# Mutating a minibinder against a DUF1817 protein

The target is a DUF1817 domain-containing protein from Cyanobacteriota.

Target sequence: MSAEYQLFLATIIEPLQALQIVSRGFELEWVDEPNGPCLFGSGMLVGSNQGIEFQSIIEEEFGFVPNITIWFRLNWDADFEKADRIMIRVTIELLRQISKDAVLLFNYDSTVLQRLGGNLLLNDAFNPWITDLLPEVTLPYEIRNLPSL

Starting minibinder: MSLREEAKKLLEEVLSKEELNDELAKETIELVGEVAQEAFGPDPELQDWVERAKELPAEIKRDFLRKAKESIDIADRESFFYHVKTMLRRAVRQ

A model of the two together, with the target as the first chain:
Amino acid sequence: MSAEYQLFLATIIEPLQALQIVSRGFELEWVDEPNGPCLFGSGMLVGSNQGIEFQSIIEEEFGFVPNITIWFRLNWDADFEKADRIMIRVTIELLRQISKDAVLLFNYDSTVLQRLGGNLLLNDAFNPWITDLLPEVTLPYEIRNLPSL
Amino acid sequence: MSLREEAKKLLEEVLSKEELNDELAKETIELVGEVAQEAFGPDPELQDWVERAKELPAEIKRDFLRKAKESIDIADRESFFYHVKTMLRRAVRQ
């Protein structure tokens, strides 16, 4: 079973434009994949698509319509600590550049963070927040319990 | 024909009618669960949720089936498993 995170964003920016925002400065390199260009580093593949899939669930649970998804897929042999750090840094940069509603899920189930109406909440159930990733969050935030979908 | 293609056909058929055929809906929910379990093999929690979803009100079953149809057309194998599992959990929690 692979680990996958999904960042849903309410933006009119195209999927590839979103990847271009984070294509430099995050130890990721462009790679060609069957469904289009992706970024790769530390055993993690980063891609993007139009936000059509899962859109109904995001709208029902979080109240916004996701227009794009940035997904993070970690291999079995990934350096998970480094990959998680890069994933969070990428997410925060996208949130900084795109000031719209967003939610980051783990495996379409658990909320890692959400930003609704400008309020960024980090889920206290995502243990890496507590152990070492809070310094990567360079935007104002609060920590709360966020239930599974 | 694969289970995935069979599931797509049943989803089209059951959703084509204004009134939901309950027997076909239950059969389709079961098959959708089987397709989802192709990703990582049998998942007892997902299967429990499948069994519970079959007994839900028709409106809730139709909503699940509509979302499953949307997902099966665009999600890859692993994503479909997680989509179905989350959609079933939400349906049975209502």
């Amino acid at each position: 079973m692979s680990a996958e995170y999904q960042l849903f964003l309410a933006t009119i920016i195209e999927p590839l434009q979103a990847l271009q925002i984070v294509s430099r400065g995050f130890e990721l390199e462009w790679v060609d994949e069957p469904n289009g260009p992706c970024l790769f580093g530390s055993g993690m593949l980063v891609g993007s698509n139009q936000g059509i899939e899962f859109q109904s669930i995001i709208e029902e649970e979080f109240g916004f319509v996701p227009n794009i998804t940035i997904w993070f897929r970690l291999n079995w042999d990934a350096d998970f600590e480094k990959a998680d750090r890069i994933m969070i840094r990428v997410t925060i940069e996208l949130l900084r550049q795109i000031s719209k509603d967003a939610v980051l899920l783990f495996n379409y189930d658990s909320t890692v963070l959400q930003r609704l109406g400008g309020n960024l909440l980090l889920n206290d159930a995502f243990n890496p927040w507590i152990t070492d990733l809070l310094p990567e969050v360079t935007l104002p935030y609060e920590i709360r319990n966020l239930p599974s979908l | 024909m694969s289970l995935r293609e069979e599931a797509k056909k049943l989803l089209e058929e059951v959703l084509s009618k204004e009134e939901l055929n309950d027997e076909l809906a239950k059969e389709t929910i079961e098959l959708v669960g089987e397709v989802a379990q192709e990703a990582f093999g049998p998942d007892p929690e997902l299967q429990d949720w499948v069994e519970r979803a079959k007994e839900l009100p028709a409106e809730i079953k139709r909503d699940f089936l509509r979302k499953a149809k949307e997902s099966i057309d665009i999600a890859d194998r692993e994503s479909f498993f997680y989509h179905v599992k989350t959609m079933l959990r939400r349906a049975v929690r209502q």

Every structure and effect described here is computed rather than measured.

## Round 1: S79→I

Problem: What verdict describes the predicted binding consequence of S79→I?

Solution: Decline. The binder's S79, in helix 5, rests against target Y108 and hydrogen-bonds to it. With isoleucine, the binder cannot be placed reliably on the target. The missing hydroxyl or the added bulk may be responsible.

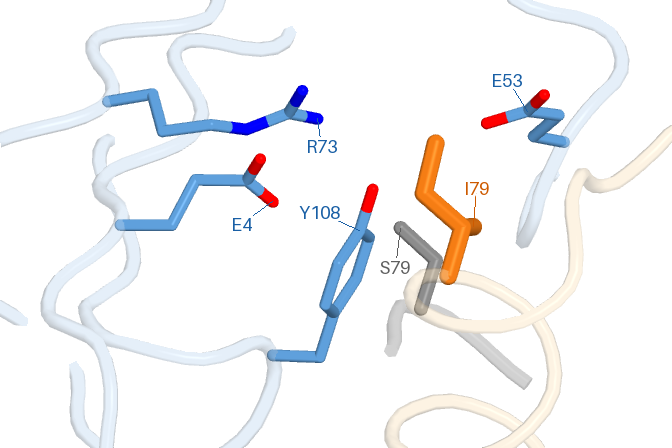
S79→I near target E4, E53, R73 and Y108, with the old side chain gray, the new one orange and target residues blue. The close-ups each come from a single predicted structure, whose polar contacts are dashed; only those that persist from model to model count as bonds in the text.

## Round 2: E70→N

Problem: Is the E70→N variant predicted to out-bind the running best?

Solution: No, it falls short. The binder's E70, in helix 4, only grazes target S56, yet the shorter, neutral asparagine leaves the binding arrangement uncertain. So faint a contact does not explain the loss.

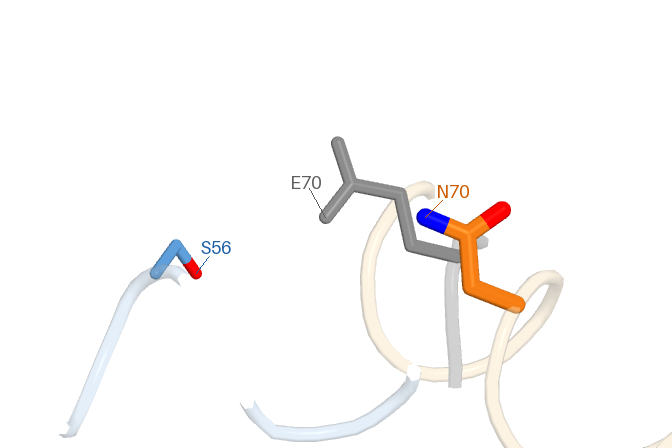
E70→N beside target S56.

## Round 3: R89→N

Problem: Is R89→N expected to enhance or reduce affinity?

Solution: It is expected to reduce it. The binder's R89, in helix 5, forms a salt bridge with target D109. Asparagine has neither the charge nor the reach for that pairing, which may be why no dependable complex emerges.

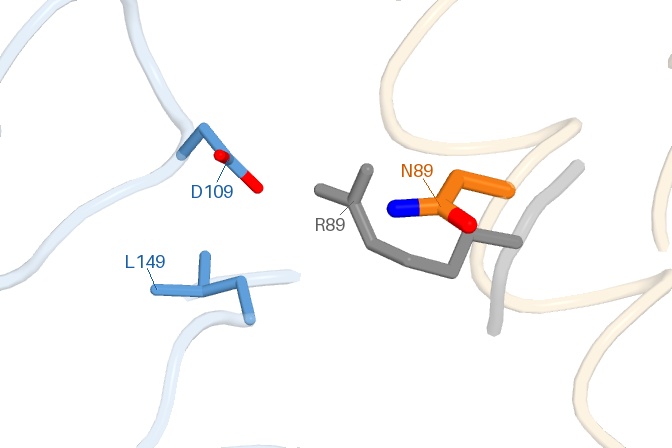
R89→N with target D109 and L149.

## Round 4: S79→Y

Problem: Does the S79→Y variant outperform the running best in modelled binding?

Solution: No, it underperforms by a wide margin. Serine fits against target Y108, whereas the tyrosine variant has no trustworthy placement. Tyrosine carries a hydroxyl and isoleucine does not, yet both lose, suggesting that this position has little room for a larger side chain.

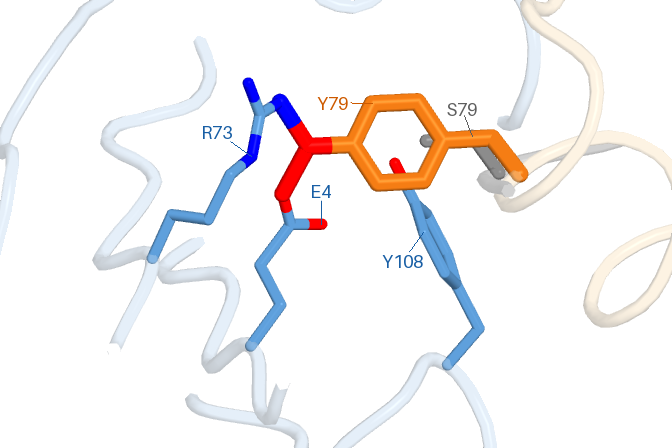
S79→Y among target E4, R73 and Y108.

## Round 5: F40→R

Problem: How does F40→R alter predicted recognition of the target?

Solution: Recognition is essentially unchanged. The binder's F40, in helix 2, brushes target M1 and S2, and arginine makes a hydrogen bond to S2. Chain ends are often mobile, so a bond there may be worth little. The starting design remains the running best.

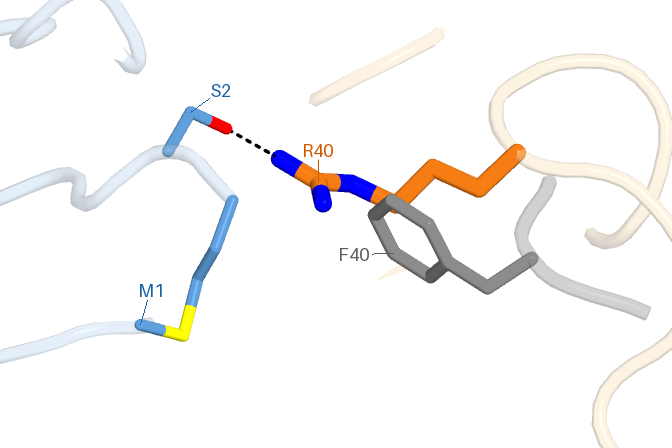
F40→R next to target M1 and S2.

## Round 6: R89→F

Problem: What does R89→F do to predicted binding?

Solution: Decline, and a steep one. Phenylalanine cannot reproduce arginine's salt bridge with target D109, and the modelled complex becomes unreliable. With a small polar residue and a large aromatic one both losing here, the missing positive charge is the likely common cause.

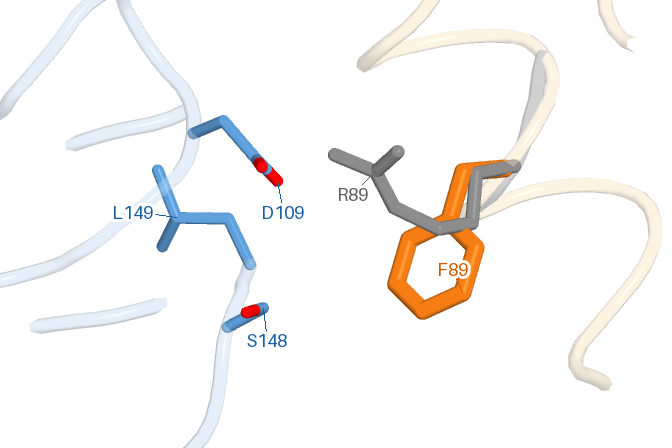
R89→F, with the variant laid onto the earlier design's pose, near target D109, S148 and L149.

## Round 7: H83→M

Problem: Can the H83→M variant out-bind the running best in the prediction?

Solution: Yes, it can. The binder's H83, in helix 5, lies against target E53, F54 and Y108, and methionine keeps those partners. Its flexible, nonpolar chain probably fits the aromatic rings better. Nearby, binder S79 gains a hydrogen bond to target E4, while binder D76 now sits close to that same negative residue. H83→M is carried forward.

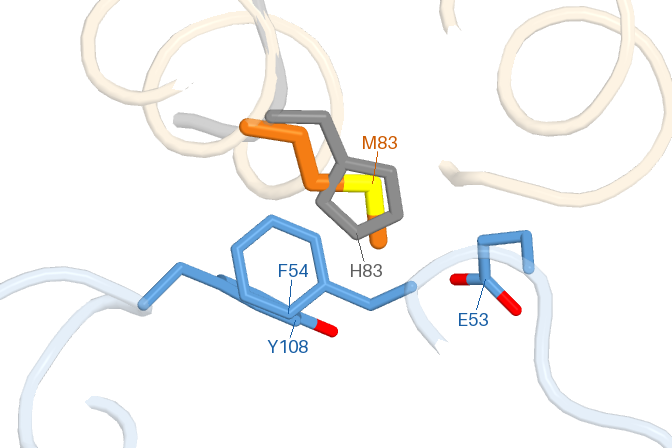
H83→M against target E53, F54 and Y108.

## Round 8: K67→E

Problem: Should we expect K67→E to raise or lower affinity?

Solution: We should expect it to lower affinity. The binder's K67, in helix 4, contacts target S56 and I57 and forms a salt bridge with E60. Glutamate still touches I57 but brings a negative charge next to E60. Replacing attraction with repulsion plausibly explains the loss, even though binder D63 is no longer close to target E60.

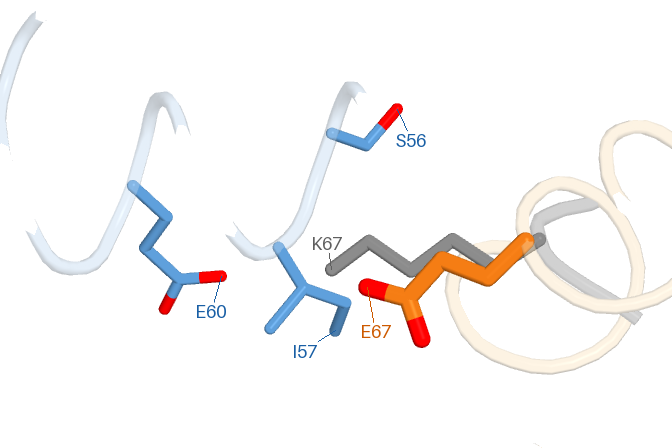
K67→E with target S56, I57 and E60.

## Round 9: R90→E

Problem: Is it fair to say that the R90→E variant beats the running best in predicted binding?

Solution: No, it underperforms badly. The binder's R90, in helix 5, leans on target I57 and L149 and makes salt bridges with E60 and E61. The glutamate variant yields no credible arrangement. As in the previous round, this acidic patch appears to reject a negative partner.

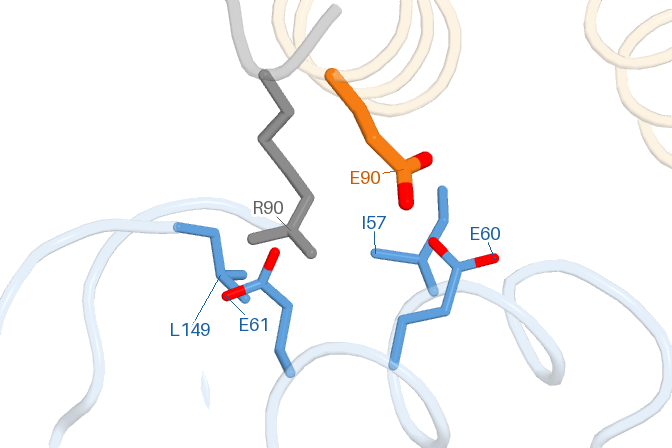
R90→E near target I57, E60, E61 and L149.

## Round 10: I74→V

Problem: What happens to modelled recognition with I74→V?

Solution: Recognition improves. This binder loop position touches target E53 both before and after the mutation, while binder E70 gains a hydrogen bond to the backbone of target S56. Trimming one carbon may let the neighbouring helix 4 settle more closely. I74→V joins H83→M in the running best.

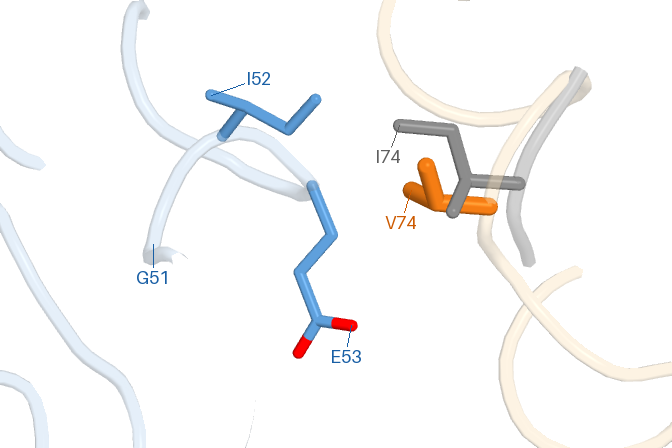
I74→V beside target G51, I52 and E53.

## Round 11: D76→N

Problem: Which verdict sums up the computed effect of D76→N on binding?

Solution: Improvement, and a large one. The binder's loop residue D76 has a salt bridge with target R73, whereas asparagine simply rests against it. Binder E70 gains contacts with target I52 and Q55, including a hydrogen bond to the Q55 backbone. Binder S71, E78 and M87 lose their respective links to the target's E53 backbone, S2 and F54.

Why might giving up a salt bridge help? Aspartate came close to target E4 in round 7, so removing its charge may relieve repulsion, though the rearranged contacts could also contribute. D76→N is kept.

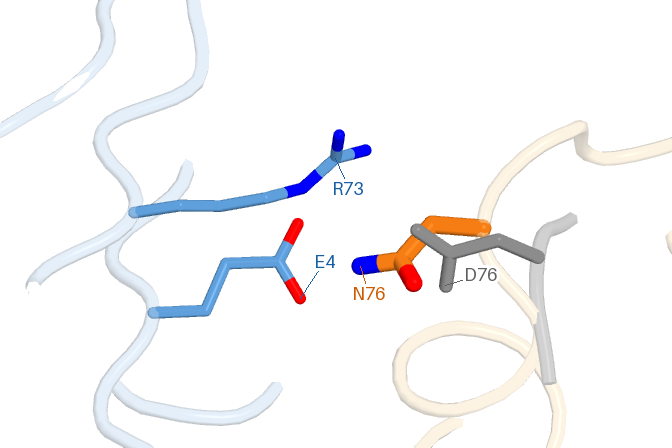
D76→N with target E4 and R73.

## Round 12: E78→D

Problem: Can the E78→D variant be expected to out-bind the running best?

Solution: No, it roughly ties. The binder's E78, in helix 5, hardly reaches target S2, while aspartate hydrogen-bonds to it. Binder Y82 gains contact with target M1, and binder E70 loses target I52. Once again a bond to S2 brings no clear benefit, and the mutation is left behind.

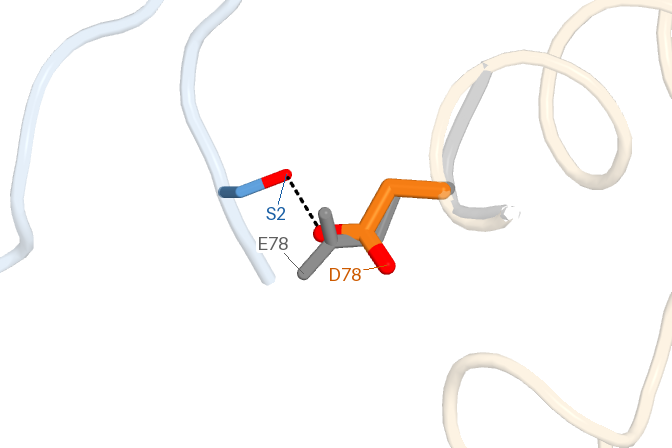
E78→D next to target S2.

## Round 13: S71→F

Problem: Is S71→F predicted to be affinity-enhancing or affinity-reducing?

Solution: It is predicted to be strongly reducing. In the running best, S71 of helix 4 hydrogen-bonds to the backbone of target F54. Phenylalanine presses against target E53 and F54 but cannot make that bond. Binder K67 loses target S56, and binder E70 loses target I52 and its bond to the Q55 backbone. A new contact between binder F40 and target M1 apparently cannot make up for this disturbance along helix 4.

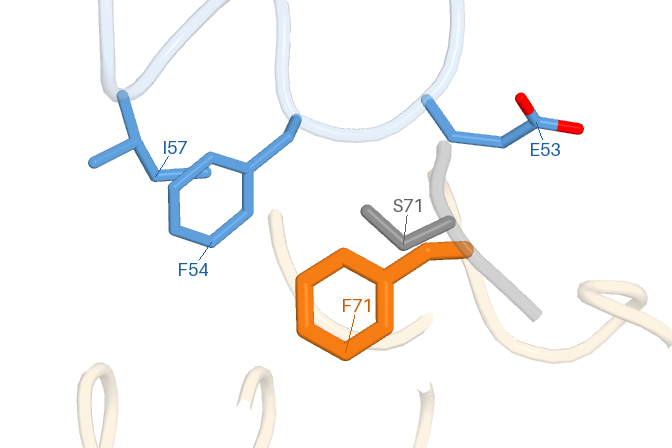
S71→F near target E53, F54 and I57.

## Round 14: V74→N

Problem: Would you say the V74→N variant outperforms the running best in computed binding?

Solution: No, it underperforms. Asparagine touches target E53 just as valine does, but binder N76 loses target R73. Binder R66 gains a hydrogen bond to target S56, and binder Y82 and M87 pick up target M1 and F54 respectively. These contacts do not clearly explain the decline, though a compact nonpolar residue may shape the loop better.

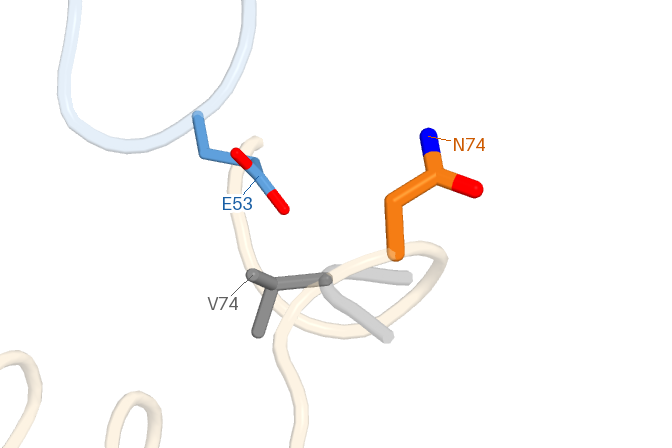
V74→N beside target E53.

## Round 15: R89→K

Problem: How is R89→K predicted to change the way the binder recognises the target?

Solution: Recognition stays about the same. Lysine preserves both the salt bridge with target D109 and the hydrogen bond that arginine now makes to the target's L149 backbone. Binder T86 also comes to touch L149. Set beside asparagine and phenylalanine, this suggests that a long, positive side chain is what matters. The running best keeps arginine.

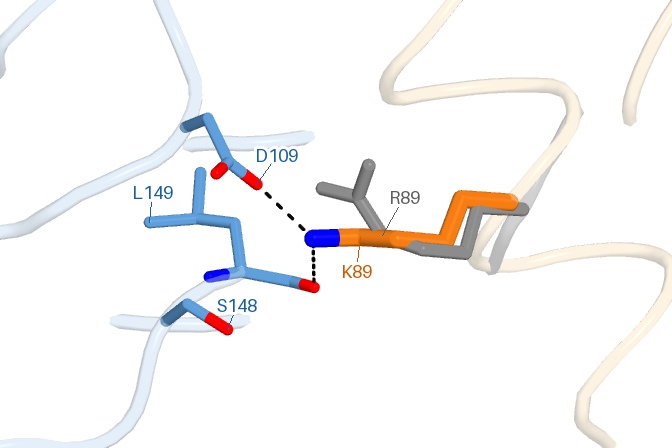
R89→K with target D109, S148 and L149.

## Round 16: S71→A

Problem: What is the expected binding consequence of S71→A?

Solution: Decline, and a large one. Alanine gives up the hydrogen bond to the target's F54 backbone and only skims E53, while binder E70 loses its hold on target I52 and Q55. Since both small and large replacements fare poorly, the serine hydroxyl is probably the important feature.

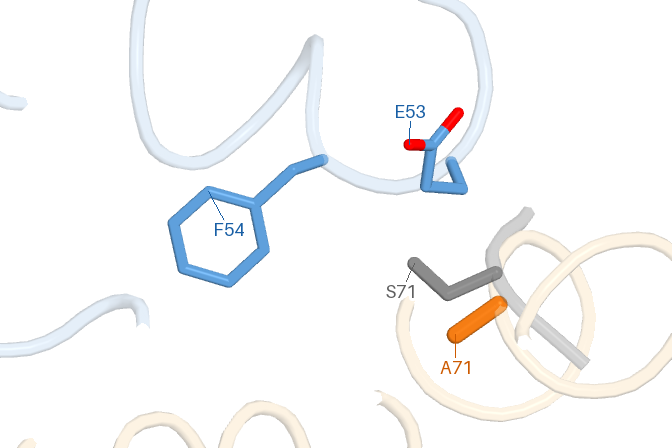
S71→A near target E53 and F54.

## What the target asks of a binder

The best design overall is H83→M + I74→V + D76→N. It is predicted to bind far better than the start, and its interface is modelled with confidence.

Final sequence: MSLREEAKKLLEEVLSKEELNDELAKETIELVGEVAQEAFGPDPELQDWVERAKELPAEIKRDFLRKAKESIDVANRESFFYMVKTMLRRAVRQ

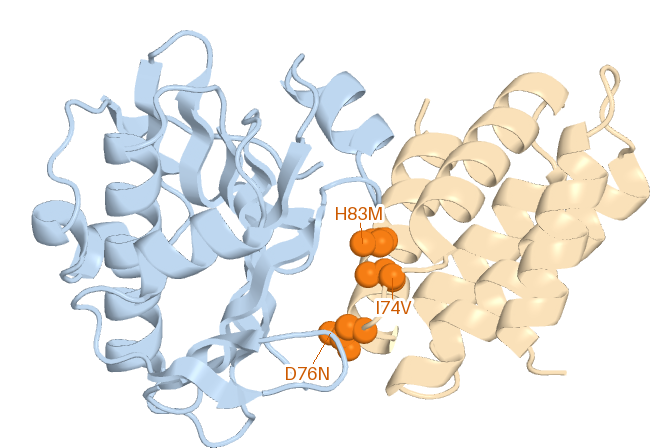
The whole final complex, with the target pale blue, the binder pale orange and the side chains that differ from the start as orange spheres.

Binder helices 4 and 5 and the loop between them carry the interface. The predictions favor long, positive side chains opposite the target's acids: binder K67 facing target E60, R90 facing E60 and E61, and arginine or lysine at 89 facing D109. They prefer methionine to histidine at 83, against target F54 and Y108. Binder Y82, T86 and M87 add packing nearby, though no mutation tests them.

Elsewhere on the binder, the predictions favor small, hydrogen-bonding serines at 71 and 79, and glutamate at 70, which reaches the backbone of target Q55 and S56. The loop does best with compact valine at 74 and neutral asparagine at 76.

They argue against negative charge at binder positions 67, 76 and 90, an uncharged residue at 89, bulk at 79, asparagine at 70 or 74, and loss of the hydroxyl at 71. Extra hydrogen bonds to target S2 bring no clear predicted gain.